# Side-chain changes in a nanobody designed against a MerR family regulator

Target, a MerR family transcriptional regulator from Rhodoblastus (possibly a single domain): MQSRTFILQARIEAEELEQWCAEGWLLPCATESGREFSDIDLARAHFIRDLLALGVNREGVPIVLDLVDQIHGLRRMTRDLMEAVKALQEERDAK

Starting nanobody and first template, numbered sequentially along the chain: EVQLVESGGGLVQPGGSLRLSCVGSGRFFRLSSVGWYRQAPGQEPEFLARIILNGNAEYADSVKGRFTISRDLAKSTVYLQMDYLKPEDTAVYYCNAISYLDLEIAWGQGTQVTVSS

Folding the sequences together gives this model.
Amino acid sequence: MQSRTFILQARIEAEELEQWCAEGWLLPCATESGREFSDIDLARAHFIRDLLALGVNREGVPIVLDLVDQIHGLRRMTRDLMEAVKALQEERDAK
Amino acid sequence: EVQLVESGGGLVQPGGSLRLSCVGSGRFFRLSSVGWYRQAPGQEPEFLARIILNGNAEYADSVKGRFTISRDLAKSTVYLQMDYLKPEDTAVYYCNAISYLDLEIAWGQGTQVTVSS
């Protein structure tokens, strides 16, 4: 989705959008038509809003986002490994 | 992999009340914020209310004072209490959950609310 629709759905101001992108808190895809925001970006924007509302200060927000990104990375690696193990098991069972 | 089911919609007279329920499931539903939206035919979706982890709630100005969002963690359920209903409140009501650890947005299927005499 484009910035205008994203601002409305995330319930943030245009100034906040620019600040969060500049700080690297949001990382939308750049395309020929400008920035495109995904459902992941929308969930991340809501998460940032909620962290601030819970009292996490601005120095803490990027730390939390980095930890969540690392959790996502680890889960993907685990899922890929489990899929590889399942494929090896099926190969052995077929013999 | 949060899944949501709305219920509690129906036909009600103007001035009446309804309580909508959003029952959530999935590994990280407890670590989600939950919101209510509505959409009337030919209209864009409208945000109504959202509740975050500490129980703080946010409301759209159009429903403030008439609608109340609440959460029952034991039942994995979020409620929308709607009072003093008006014909303008007629719409399909949806809940969504934003799972912080999955960075996912899950939507329910919607429940119809009709306010008519």
């Amino acid at each position: 989705m484009q910035s205008r629709t994203f601002i409305l759905q995330a319930r943030i101001e245009a100034e906040e959008l620019e600040q969060w992108c500049a700080e690297g808190w949001l990382l939308p895809c750049a395309t020929e038509s400008g920035r495109e925001f995904s459902d992941i970006d929308l969930a991340r924007a809501h998460f940032i809003r909620d962290l601030l509302a819970l009292g996490v200060n601005r120095e803490g927000v990027p730390i939390v986002l980095d930890l969540v990104d690392q959790i996502h990375g680890l889960r993907r690696m685990t899922r890929d490994l489990m899929e590889a193990v399942k494929a090896l098991q099926e190969e052995r069972d077929a013999k | 992999e949060v899944q949501l089911v709305e219920s509690g919609g129906g036909l009600v007279q103007p001035g009446g009340s309804l309580r909508l329920s959003c029952v959530g499931s999935g590994r990280f539903f407890r670590l989600s914020s939950v919101g209510w939206y509505r959409q009337a035919p030919g209209q864009e979706p409208e945000f109504l209310a959202r509740i975050i982890l500490n129980g703080n709630a946010e409301y759209a100005d159009s429903v403030k004072g008439r609608f109340t969002i609440s959460r029952d963690l034991a039942k994995s359920t979020v409620y929308l209490q709607m009072d003093y209903l008006k014909p303008e409140d007629t719409a399909v009501y949806y809940c969504n959950a934003i799972s912080y650890l999955d960075l996912e947005i899950a939507w329910g299927q919607g429940t119809q609310v009709t306010v008519s005499s």

All structures and effects described here were predicted by computation and assessed at the binding interface; none was measured.

1. Ile52→Gly and Glu58→Gln, both in CDR2, left predicted binding essentially unchanged. Ile52 had rested against target Asp50 and Leu54, whereas glycine hardly reached Asp50. Neutral glutamine gave up the salt bridges from Glu58 to target Arg11 and Arg49. The neighboring binder residue Leu53, however, came to lie against target Asp50 and Leu54 and formed a backbone hydrogen bond to Asp50, which may have offset these losses. The template was kept.

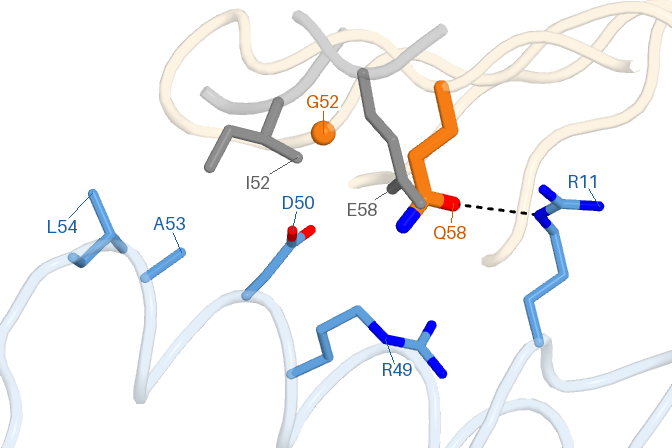
Glu58→Gln and Ile52→Gly beside target Arg11, Arg49, Asp50 and Leu54, with old side chains in gray, new ones in orange and target residues in blue. Here and below, any dashes link polar atoms that lie close in one sampled model; only those that persist from model to model count as bonds in the text.

2. A variant carrying Ser33→Asn in CDR1 and Tyr100→Gln in CDR3 ranked worse and was dropped. In the template, Ser33 and Tyr100 were hydrogen-bonded to target Asp50, and the tyrosine also lay against Asp50 and target Phe47. The variant could not be placed reliably on the target. Both new amides could form hydrogen bonds in principle, so the missing aromatic ring or altered bonding geometry may have been responsible.

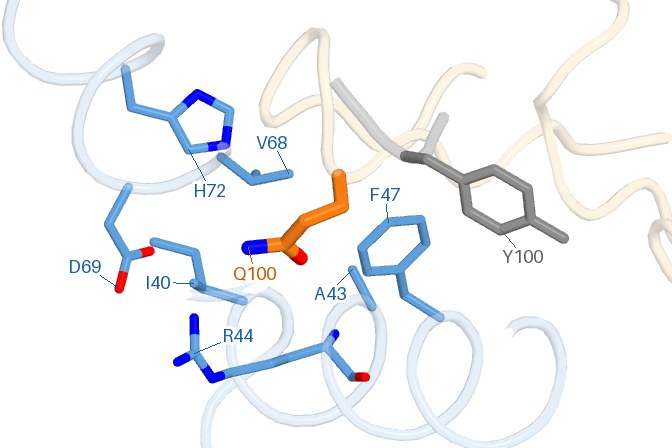
Tyr100→Gln with target Ala43, Arg44, Phe47, Val68 and His72.

3. Ile105→Ala, alone in CDR3, reduced predicted binding. Isoleucine had made nonpolar contact with Leu42 and Ala43 on a target helix, and no dependable binding pose was found with alanine. A methyl group was probably too small to cover this hydrophobic patch, and the template retained Ile105.

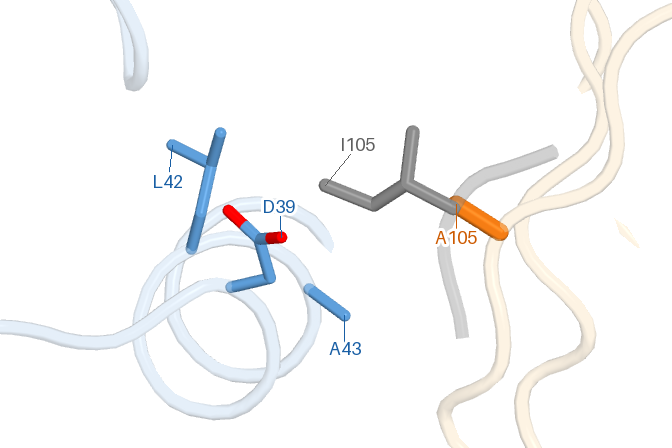
Ile105→Ala near target Asp39, Leu42 and Ala43.

4. With Ser33→Thr in CDR1 and Ile105→Val in CDR3, the ranking was about the same. Threonine preserved the hydroxyl group and the hydrogen bond to target Asp50, while valine met target Asp39 instead of Leu42 and Ala43. The nanobody shifted, bringing its Arg50 against target His46 and into a salt bridge with Asp50, though also near the like-charged Arg49. Binder Phe28 lost contact with target Arg75, binder Ile98 left His46, and binder Tyr100 lost its hydrogen bond to Asp50. Gains and losses apparently balanced, and neither change was adopted.

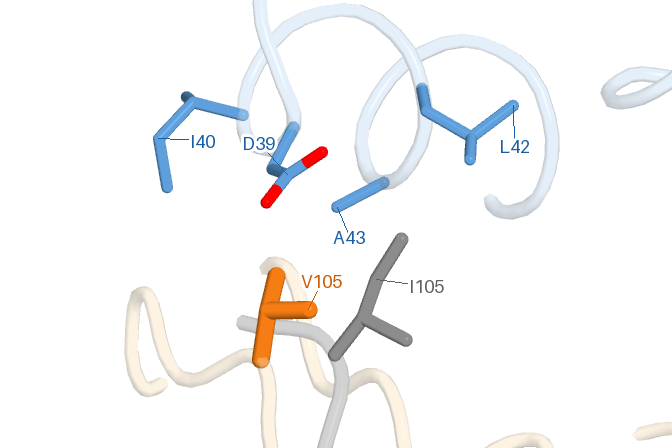
Ile105→Val near target Asp39, Ile40, Leu42 and Ala43.

5. Combining Glu58→Tyr in CDR2 with Asp102→Leu in CDR3 reduced predicted binding, so the template stood. Glu58 had formed salt bridges with target Arg11 and Arg49, and Asp102 with target Arg75. Neither replacement carried a charge, and the resulting pose was too uncertain to interpret. Since neutral Gln58 had been tolerated in variant 1, the loss of Asp102 or the bulk of tyrosine seemed a likelier cause than the missing charge at 58 alone.

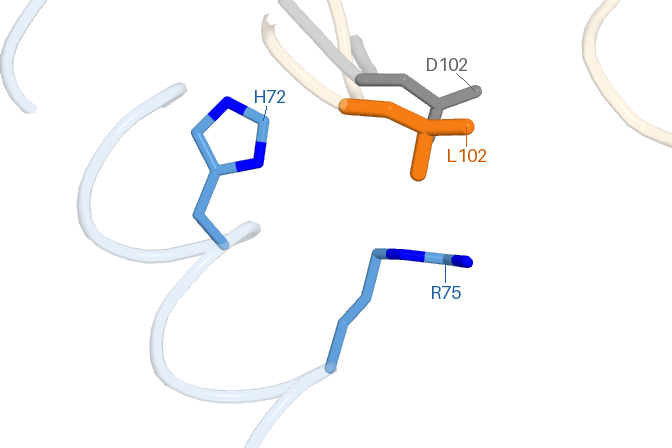
Asp102→Leu beside target His72 and Arg75.

6. Phe28→Tyr in CDR1 together with Ile52→Arg in CDR2 improved predicted binding. Where isoleucine had simply lain against target Asp50 and Leu54, arginine formed a salt bridge with Asp50 and hydrogen-bonded to the side chain and backbone of target His46, despite approaching Arg49. Tyr28 only grazed target Arg75, against which phenylalanine had rested, and binder Arg27 no longer sat close to that like charge. Binder Leu53 gained the same contacts as in variant 1. The polar bonds of Arg52 offered a plausible explanation, although the changes were not tested separately. This variant became the template.

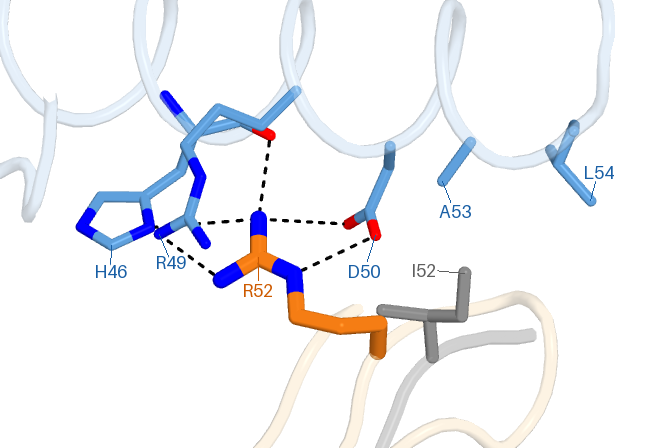
Ile52→Arg among target His46, Arg49, Asp50, Ala53 and Leu54.

7. Tyr28→Glu in CDR1 and Leu101→Ser in CDR3 made no appreciable difference to the ranking. Glutamate, like tyrosine, stayed at the fringe of target Arg75, forming no salt bridge despite its complementary charge. Ser101 hydrogen-bonded to Arg75, as the backbone of Leu101 had done, and binder Ile105 gained contact with target Asp39. Both positions thus appeared to accept polar residues in this setting, but the changes were not carried forward.

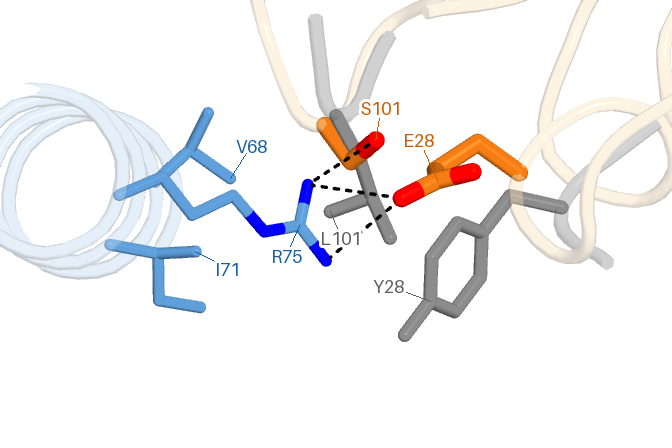
Leu101→Ser and Tyr28→Glu with target Val68, Ile71 and Arg75.

8. The pairing of Arg52→Met in CDR2 and Ile98→Pro in CDR3 ranked far better and became the new template. Methionine surrendered the salt bridge to target Asp50 and the hydrogen bonds to His46, lying instead along Arg49 and Asp50 with no charge to repel the arginine. Proline occupied the same site as isoleucine, on target Ala43 and His46, and may have stiffened the loop. Binder Arg50 gained contact with His46, and binder Asn54 with target Ala53. Binder Tyr100 lost its contact with His46 and its hydrogen bond to Asp50, and now reached target Ile40. Relief of repulsion and a better-seated CDR3 could both have contributed, so neither change could be credited alone.

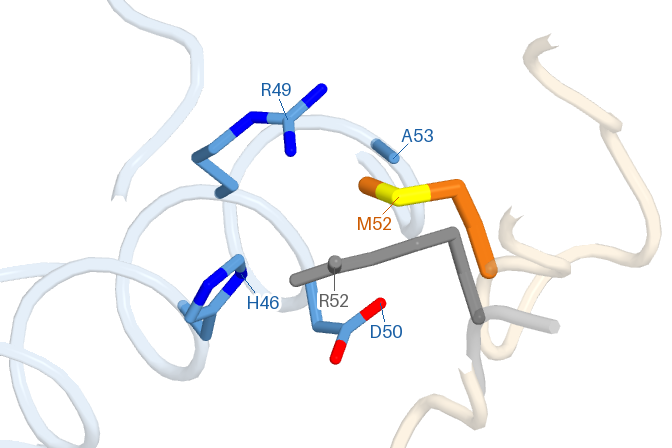
Arg52→Met among target His46, Arg49, Asp50 and Ala53.

9. Predicted binding was greatly reduced by Glu58→Tyr in CDR2 with Tyr100→Leu in CDR3, and the template was retained. Binder Tyr100 had been nestled among target Ile40, Ala43, Arg44, Phe47, Val68 and His72, with hydrogen bonds to Arg44 and Asp69 and a backbone hydrogen bond to His72. Leucine offered neither the flat ring nor the hydroxyl that seemed to suit this partly polar pocket. Tyr58 also removed the charge pairing with target Arg11 and Arg49. No reliable pose emerged, and the share of each change remained unknown.

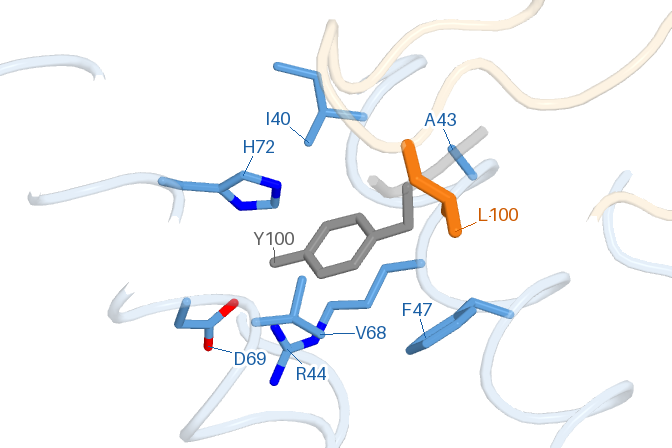
Tyr100→Leu, with the variant overlaid on the earlier design's pose, among target Ile40, Ala43, Arg44, Phe47, Val68, Asp69 and His72.

10. The adjacent CDR3 changes Tyr100→Asp and Leu101→Gln ranked far worse and were discarded. Besides the pocket contacts of Tyr100, the template had Leu101 against target Val68, with its backbone hydrogen-bonded to target His72 and Arg75. The placement of the variant was uncertain. Aspartate would have put a short, charged side chain in a site lined partly by nonpolar residues and bordered by target Asp69. Because polar Ser101 had been tolerated on an earlier template, Asp100 was the stronger suspect.

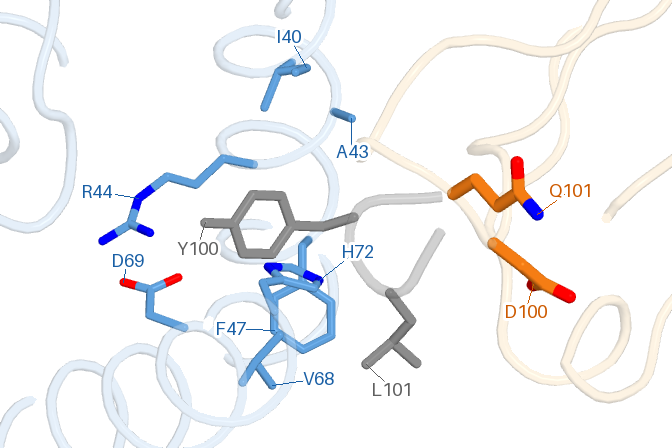
Tyr100→Asp and Leu101→Gln, with the variant overlaid on the earlier design's pose, near target Arg44, Phe47, Val68, Asp69 and His72.

11. Leu101→His and Ile105→Gly, both in CDR3, sharply reduced predicted binding, leaving the template in place. Leu101 had covered target Val68, and Ile105 had rested on target Asp39 and Leu42. The model gave no trustworthy arrangement for the variant. Glycine removed the side chain at 105 and probably loosened the loop, consistent with the effect of alanine in variant 3, though the more polar His101 may have added to the loss.

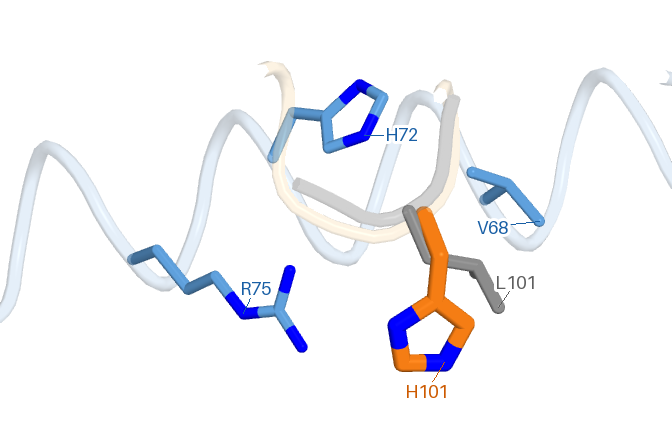
Leu101→His beside target Val68, His72 and Arg75.

12. The single CDR2 change Met52→His ranked worse. Histidine made only glancing contact with target Arg49 and Asp50, along which methionine had lain, and binder Leu53 lost its backbone hydrogen bond to Asp50. The shorter, rigid ring presumably followed this helical surface less well than a flexible chain. Met52 was kept.

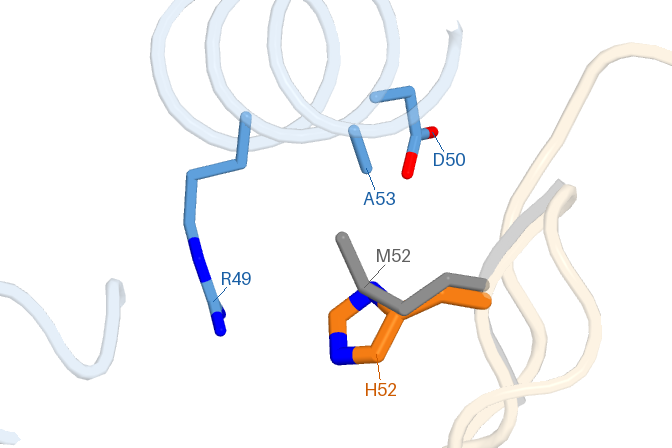
Met52→His near target Arg49, Asp50 and Ala53.

13. Predicted binding improved with Leu101→Trp alone in CDR3. Tryptophan retained the contact with target Val68 and the backbone hydrogen bonds to His72 and Arg75, and also reached target Phe47. Binder Tyr100 lost contact with target Ile40. The broader nonpolar surface of the indole, spanning Phe47 and Val68, probably accounted for the gain, and this variant became the template.

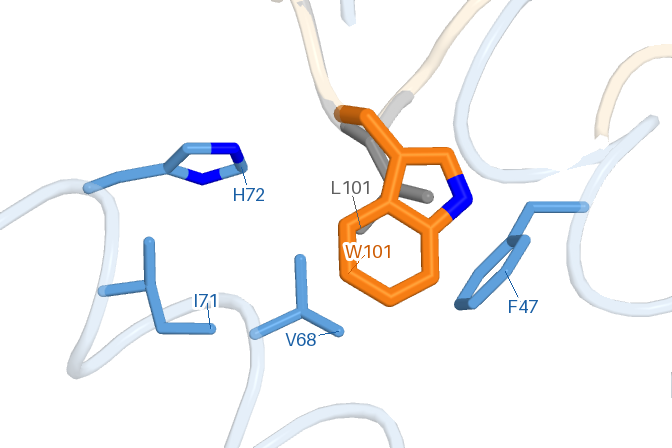
Leu101→Trp among target Phe47, Val68, Ile71 and His72.

14. Introducing Ser99→Gln and Tyr100→Val into CDR3 gave a variant that ranked far worse and was not kept. Gln99, like serine, merely brushed target Ala43. Val100 still touched target Ala43, Arg44 and Phe47 and kept the backbone hydrogen bond to His72. However, it no longer lay against Val68 or His72, and the hydrogen bonds to Arg44 and Asp69 disappeared. The contacts therefore pointed to position 100, where valine appeared to leave the pocket underfilled and its polar groups without a partner.

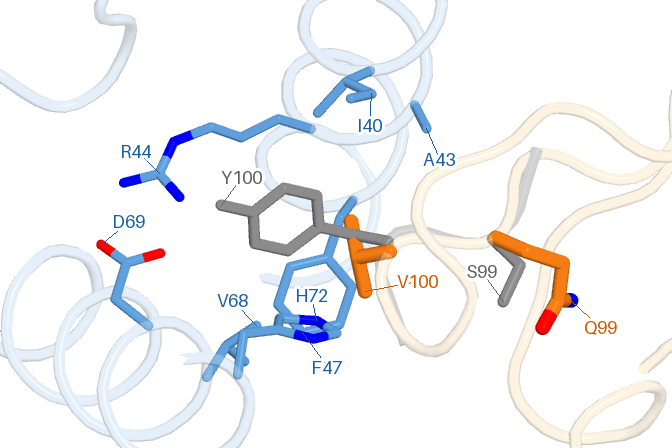
Tyr100→Val and Ser99→Gln with target Ala43, Arg44, Phe47, Val68, Asp69 and His72.

15. Met52→Tyr in CDR2, with the reversion Trp101→Leu in CDR3, greatly reduced predicted binding, and the template stood. Leucine kept contact with target Val68 and the backbone hydrogen bond to Arg75, but lost Phe47 and the bond to His72. Binder Tyr100 regained target Ile40. Binder Arg27 returned to the vicinity of target Arg75, while binder Arg50 drew away from the similarly charged Arg49. The loss exceeded the gain in variant 13, suggesting that Tyr52 was also unfavorable. Its contacts did not explain why, as it still lay on target Arg49 and Asp50 and added a hydrogen bond to Arg49.

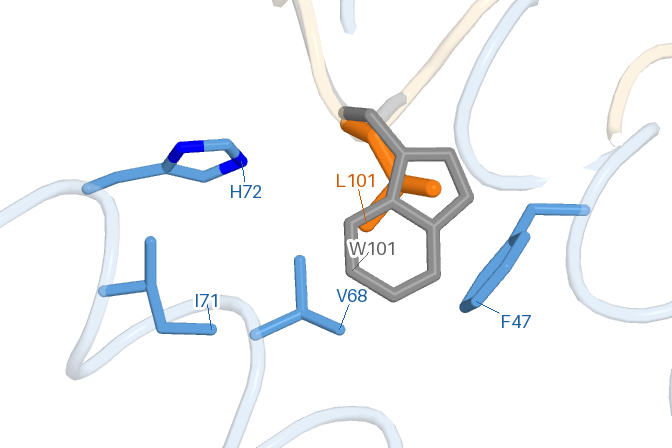
Trp101→Leu among target Phe47, Val68, Ile71 and His72.

16. A variant with Leu53→Glu in CDR2 and Tyr100→Gly in CDR3 ranked far worse and was rejected. Binder Leu53 had lain on target Asp50 and Leu54, with its backbone hydrogen-bonded to Asp50, so glutamate would have brought a negative charge beside an acid and a hydrophobic side chain. Glycine would have emptied the pocket that Tyr100 occupied between target Arg44, Phe47 and Val68. No pose was predicted with confidence, and either change could have been responsible.

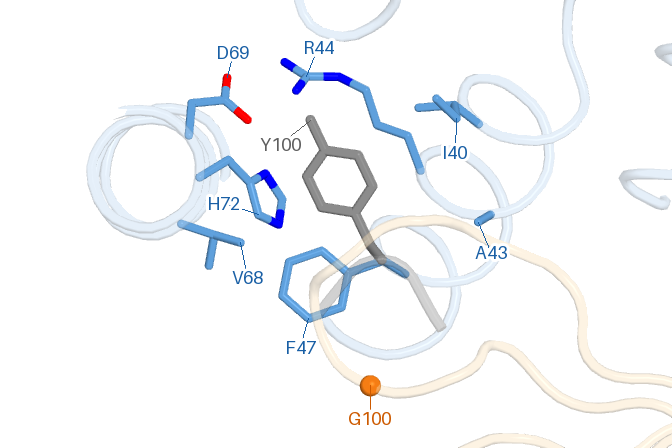
Tyr100→Gly, with the variant overlaid on the earlier design's pose, among target Ala43, Arg44, Phe47, Val68, Asp69 and His72.

Variant 13 was the best design overall. It carried Phe28→Tyr, Ile52→Met, Ile98→Pro and Leu101→Trp, ranked far better than the starting nanobody, and had a confidently predicted interface in which Tyr28 hydrogen-bonded to target Arg75.

Final nanobody: EVQLVESGGGLVQPGGSLRLSCVGSGRYFRLSSVGWYRQAPGQEPEFLARIMLNGNAEYADSVKGRFTISRDLAKSTVYLQMDYLKPEDTAVYYCNAPSYWDLEIAWGQGTQVTVSS

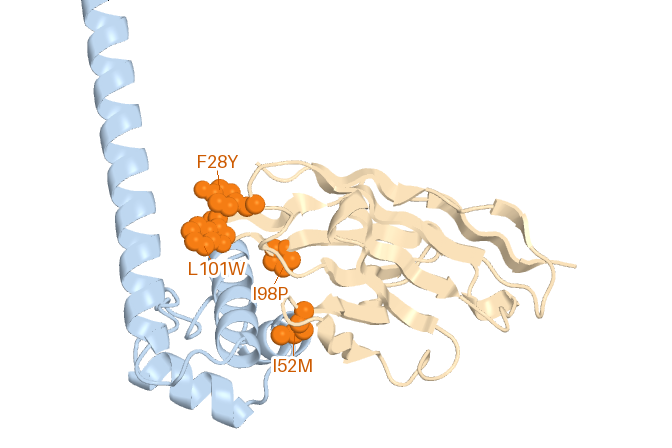
The whole final complex, with the target in pale blue, the binder in pale orange and side chains that differ from the start as orange spheres.

Against this mainly helical site, the predictions favored a CDR3 anchored by large aromatic residues. Binder Tyr100 supplied a ring for the pocket around target Ala43, Phe47, Val68 and His72, along with hydrogen bonds to Arg44 and Asp69. Every variant that replaced it ranked worse, although each carried a second change. Tryptophan was preferred to leucine at binder position 101, where it covered target Phe47 and Val68. Position 105 appeared to need a branched hydrophobic side chain near target Leu42, and proline at 98 sat well on target Ala43 and His46.

In CDR2, the predictions favored flexible, neutral Met52 along target Arg49 and Asp50, with Leu53 against target Asp50 and Leu54. Binder Glu58 complemented target Arg11 and Arg49, though its charge did not appear essential. The predictions argued against alanine or glycine at binder position 105, small or nonaromatic residues at 100, and histidine and probably tyrosine at 52. Tyrosine at 58, glutamate at 53 and leucine at 102 were also suspect, but on the weaker evidence of paired changes.